Student: A tryptophan on this target, an alpha/beta hydrolase, sits where the binding loops of a nanobody converge.

The target sequence is: MKAKRTKINDIPAIIAGEPSDKAFLYIHGKMGYKEEAYNFAQYACPQGYQVIAIDLPEHGDRKNSKEKLLPWMAAPEIKRTYELLSERYSSISVCAVSIGTWFSMLALQDKKIDKAMFISPIVDMEKLICTMMEWAGVTEEELAERIKIPTDFGETLNWNYLSWVRKNPYKWDKPTDIIYGGKDNMTPRETIERFSKSCATTLTVMEKGEHWFHTPEQMKVLNRWMKANVQE

The starting nanobody is: QVQLQESGGGLVQAGGSLRLSCAASGNTDRIAFMGWYRQAPGKEREFVAGIYWFMPYYADSVKGRFTISRDNAKNTVYLQMNSLKPEDTAVYYCAAVDSLTGEQYWGQGTQVTVSS

How do they fit together?

Tutor: The structures and outcomes here are all model predictions, so experiments might show something different. Numbering runs sequentially along each chain, with no antibody scheme. That tryptophan is Trp212, and the binder's Ala32, Phe33, Tyr52 and Val97 gather around it. Nearby, Trp53 and Phe54 of the binder's CDR2 lie against a largely hydrophobic surface.

Student: What happens with R30Q and S99I together?

Tutor: In the binder, Arg30 of CDR1 rests on target Tyr33, and Ser99 of CDR3 hydrogen-bonds to the backbone of target Met31. The mutant comes out behind in the prediction, with no reliable placement. Isoleucine cannot make serine's side-chain hydrogen bond, but either mutation could be responsible.

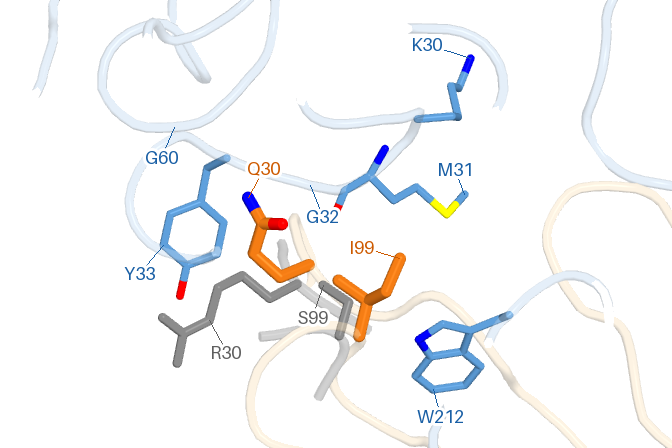
R30Q and S99I near target Met31 and Tyr33, with old side chains gray, new ones orange and target residues blue. Only one of the repeated predictions is pictured each time, with dashes for its possible hydrogen bonds; some don't hold up in repeat predictions, and the text doesn't count them.

Student: What about F54Y?

Tutor: The binder's Phe54 sits among target Leu128, Met132, Trp135, Phe153, Glu155 and Met186. With tyrosine, the modelled interaction gets weaker, so the start remains the working design. The pose is uncertain, though the added hydroxyl may be awkward to accommodate in this particular version of the interface.

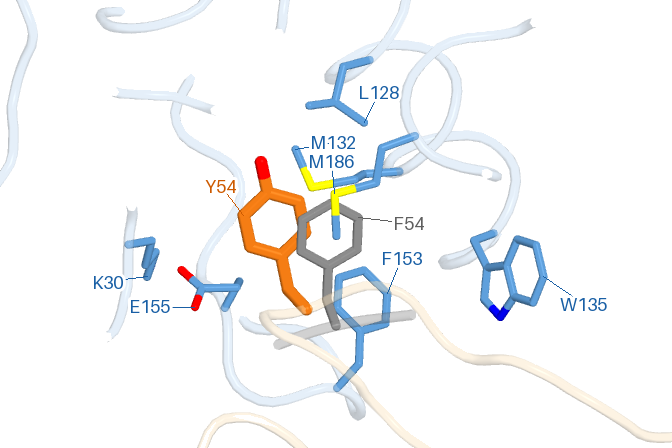
F54Y beside target Leu128, Met132, Trp135 and Phe153.

Student: And S99R?

Tutor: This replaces the serine that bonds to the backbone of target Met31. The mutant is a better predicted binder and becomes the working design. Arg99 lies along target Met31, Gly32 and Trp212 and forms a salt bridge with Glu36, so its reach and charge probably help. Elsewhere, binder Arg30 and Tyr57 gain hydrogen bonds to target Tyr33 and Asn185, respectively.

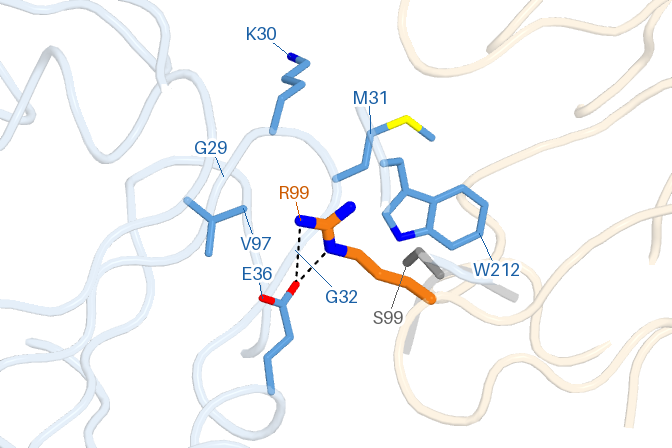
S99R with target Met31, Gly32, Glu36 and Trp212.

Student: How does W53K fare?

Tutor: The binder's Trp53 contacts target Lys30, Ile99, Ile122 and Met186 and hydrogen-bonds to Glu155. Lysine is expected to reduce affinity sharply. No dependable pose emerges, but a flexible, charged chain is plausibly a poor substitute for a broad ring against these nonpolar groups.

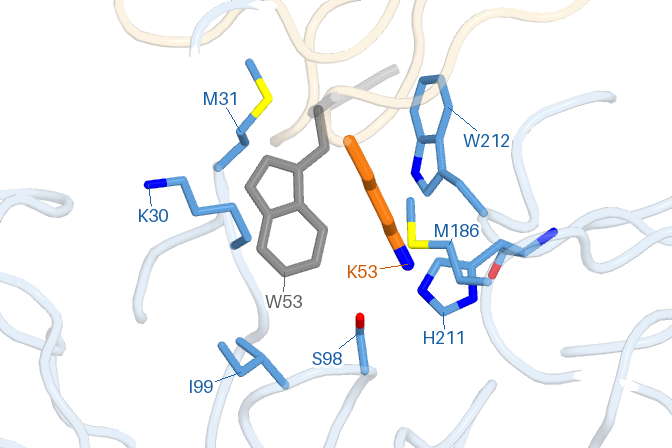
W53K laid onto the earlier design's pose, near target Lys30, Ile99 and Met186.

Student: What does A32I do?

Tutor: Ala32, in CDR1, sets its methyl group against target Trp212. The mutant is a poorer predicted binder. Its contacts are unresolved, though the space beside that ring may be too tight for a branched side chain.

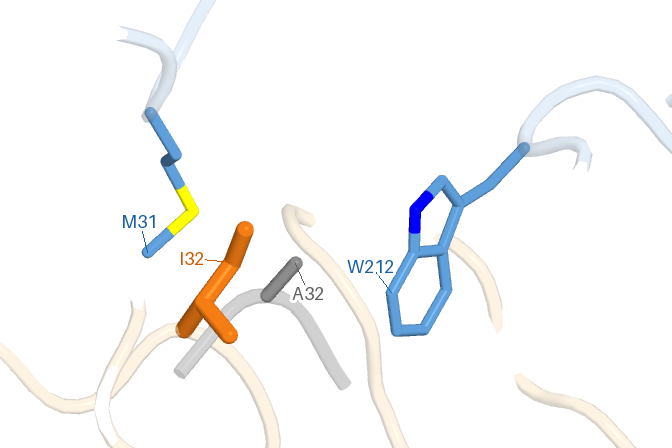
A32I beside target Met31 and Trp212.

Student: What about I31L with Y52F?

Tutor: Ile31 in CDR1 only grazes target Met31, while Tyr52 in CDR2 leans on target Met186 and Trp212. Predicted binding is about the same, and the working design stays. Leu31 remains peripheral, and Phe52 keeps the Trp212 contact without the one to Met186. This suggests that the hydroxyl is dispensable here, although paired mutations can mask each other.

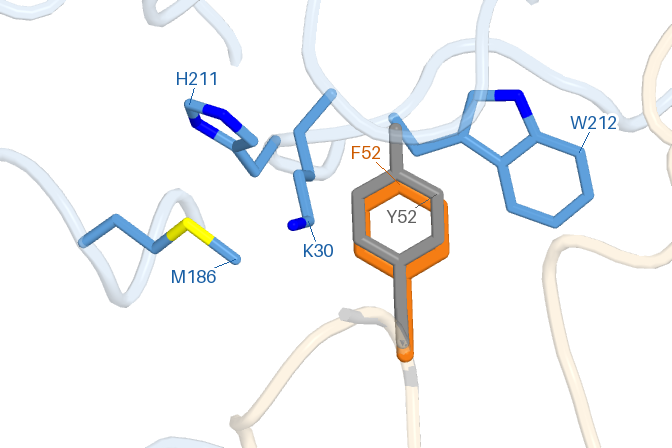
Y52F with target Met186, His211 and Trp212.

Student: And M55V with V97F?

Tutor: Met55 in CDR2 touches target Trp135, Asn185 and Met186, and Val97 in CDR3 touches target Trp212. The prediction puts this mutant behind, without settling its position. Phenylalanine might crowd Trp212, or valine's branching might suit CDR2 badly; the pair leaves that open.

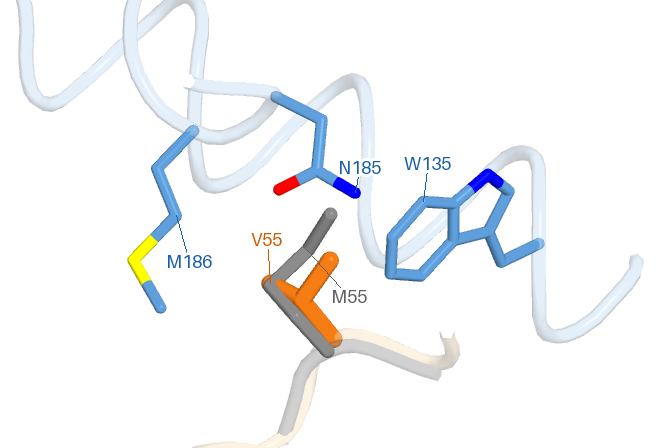
M55V near target Trp135, Asn185 and Met186.

Student: How about Y52H together with W53A?

Tutor: Between them, these CDR2 rings cover target Lys30, Ile99, Ile122, Met186 and Trp212, and Trp53 supplies the hydrogen bond to Glu155. The modelled interaction gets much weaker, and no trustworthy arrangement is found. Losing so much aromatic surface is a likely cause, though each mutation's share is unknown.

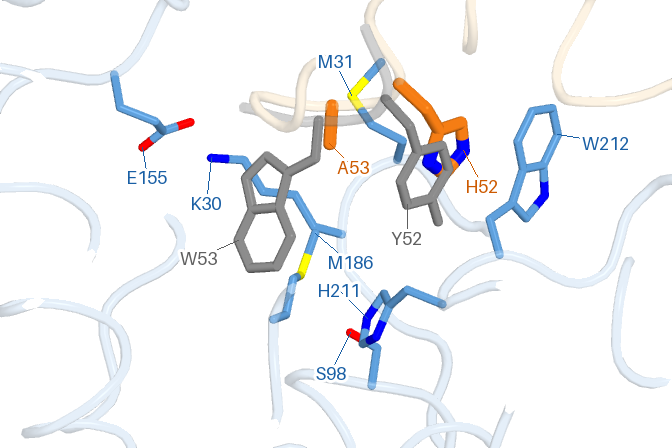
Y52H and W53A with target Lys30, Glu155, Met186 and Trp212.

Student: What happens with G102R?

Tutor: Gly102 in CDR3 just brushes target His214. The mutant comes out ahead in the prediction, so G102R joins S99R in the working design. Arg102 reaches target Trp212, His214 and Met219 and hydrogen-bonds to the backbone of Phe213. It seems to use surface that glycine leaves vacant, with a long stem for packing and a polar tip for bonding.

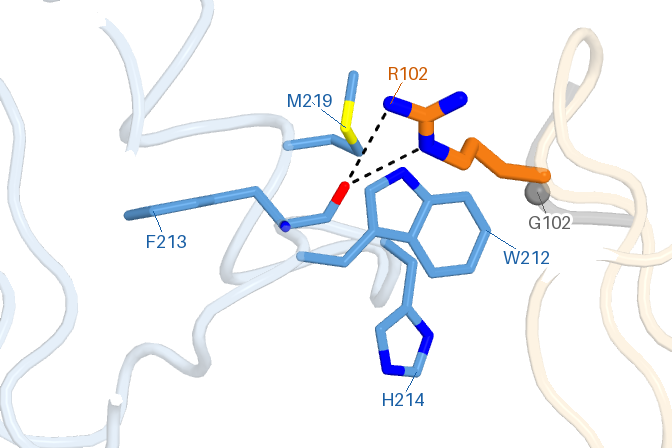
G102R with target Trp212, Phe213, His214 and Met219.

Student: What does M55A do?

Tutor: It shortens the binder methionine lying against target Trp135, Asn185 and Met186. This is expected to enhance affinity, and it is carried forward. Ala55 still touches Trp135 and Met186 and gains no partner, so the contacts alone do not explain the improvement. Perhaps a small, unbranched residue lets the loop settle more easily.

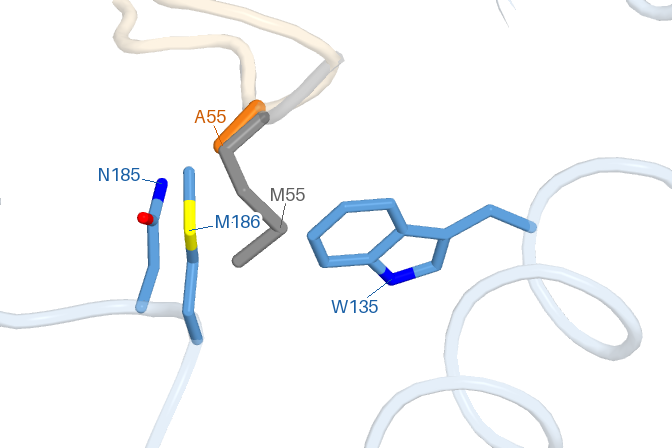
M55A beside target Trp135, Asn185 and Met186.

Student: And F33L with R99V?

Tutor: The binder's Phe33, in CDR1, rests on target Trp212. Its Arg99 now spans target Met31, Gly32, Tyr33 and Trp212, with a salt bridge to Glu36 and a hydrogen bond to the Lys30 backbone. The modelled interaction gets stronger, and both mutations enter the working design. Leu33 meets target His214 as well as Trp212, Val99 keeps only target Tyr33, and binder Tyr52 picks up target Met31. Improved nonpolar fit may outweigh the lost polar bonds, but neither mutation can be credited alone.

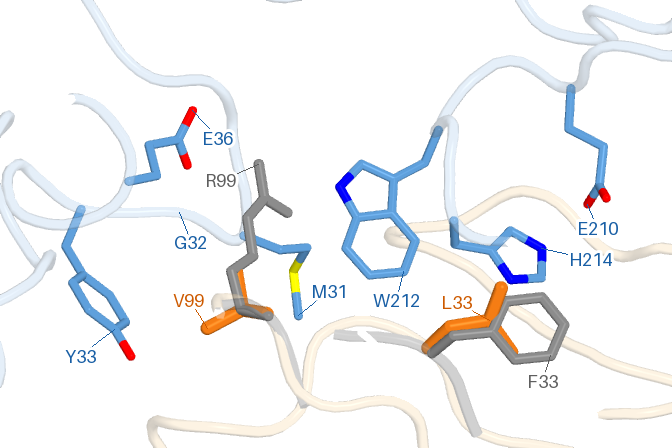
F33L and R99V with target Tyr33, Glu36, Trp212 and His214.

Student: What does F54Y do in this background?

Tutor: Binder Phe54 now contacts target Leu128, Met132, Phe153 and Met186. Predicted affinity is essentially unchanged, and phenylalanine stays. Tyr54 keeps the same partners. Given the earlier setback, the hydroxyl's cost seems to depend on the surrounding interface, and it brings no clear benefit in either setting.

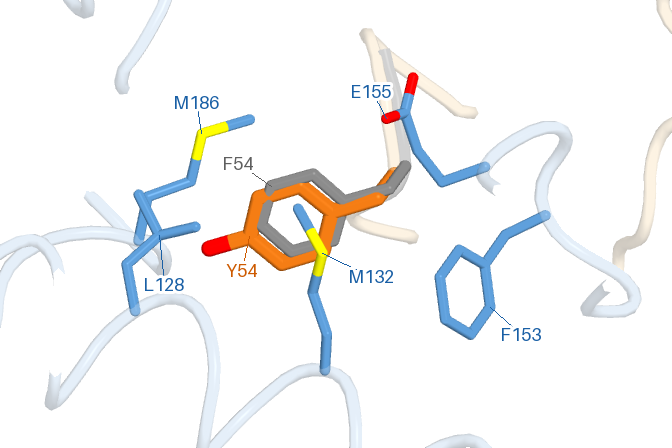
F54Y among target Leu128, Met132, Phe153 and Met186.

Student: How does Y52V fare?

Tutor: Binder Tyr52 bridges target Met31, Met186, His211 and Trp212. The mutant is a far poorer predicted binder. Of those partners, Val52 retains only Trp212, and new contacts from binder Arg30 and Val99 do not compensate. Since the mutant carrying phenylalanine holds level, a large ring is probably what matters here.

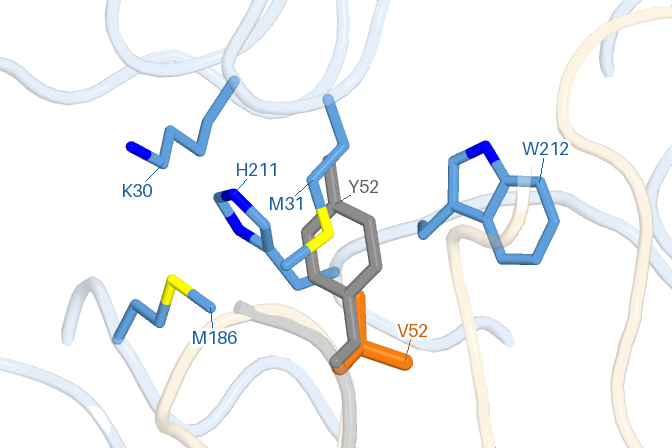
Y52V with target Met31, Met186, His211 and Trp212.

Student: What about W53A by itself?

Tutor: Binder Trp53 lies against target Lys30, Ile99, Glu155 and Met186, still hydrogen-bonded to Glu155. Alanine comes out behind in the prediction. Ala53 touches only target Met31, while binder Phe54 gains contact with Lys30. A methyl group presumably cannot replace the indole's breadth or its hydrogen bond.

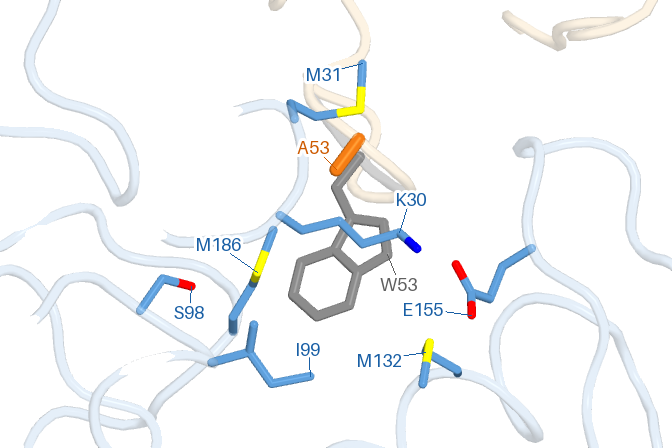
W53A near target Lys30, Met31, Ile99 and Glu155.

Student: Which design is best overall?

Tutor: The working design with F33L, M55A, S99V and G102R relative to the start. It is a far better predicted binder than the starting nanobody, and its interface is modelled with confidence.

Its sequence is: QVQLQESGGGLVQAGGSLRLSCAASGNTDRIALMGWYRQAPGKEREFVAGIYWFAPYYADSVKGRFTISRDNAKNTVYLQMNSLKPEDTAVYYCAAVDVLTREQYWGQGTQVTVSS

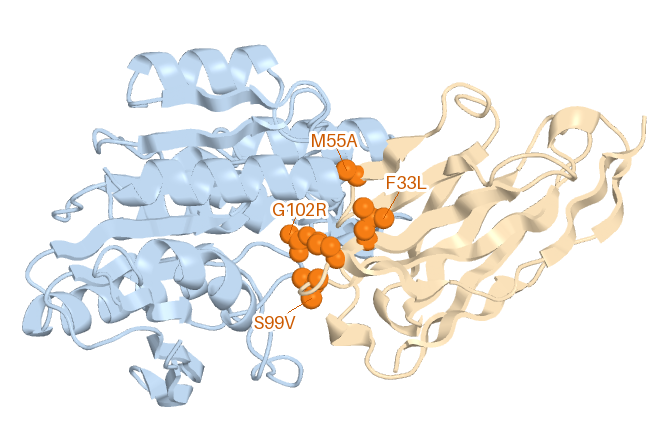
The whole final complex, with the target pale blue, the binder pale orange and side chains that differ from the start as orange spheres.

Student: So what does this target want from a binder?

Tutor: The predictions favor an aromatic core in CDR2: a large ring at 52 against target Trp212, tryptophan at 53 bonding to Glu155, and phenylalanine at 54 in the patch around Leu128 and Met132. Next door, alanine at 55 is preferred to methionine.

Around target Trp212, they favor the binder's Ala32 and Val97, with Arg102 reaching the target's Phe213 backbone. Leu33 and Val99 are favored as a pair, so a salt bridge at 99 appears optional. At the edges, binder Asp29 pairs with target Lys63, Tyr57 bonds to target Asn185, Leu100 rests on target Tyr33, and the framework meets target Asp152 to Gly154, though no mutant tests these.

The predictions argue against shrinking the rings at 52 or 53, putting lysine at 53, or adding bulk at 32.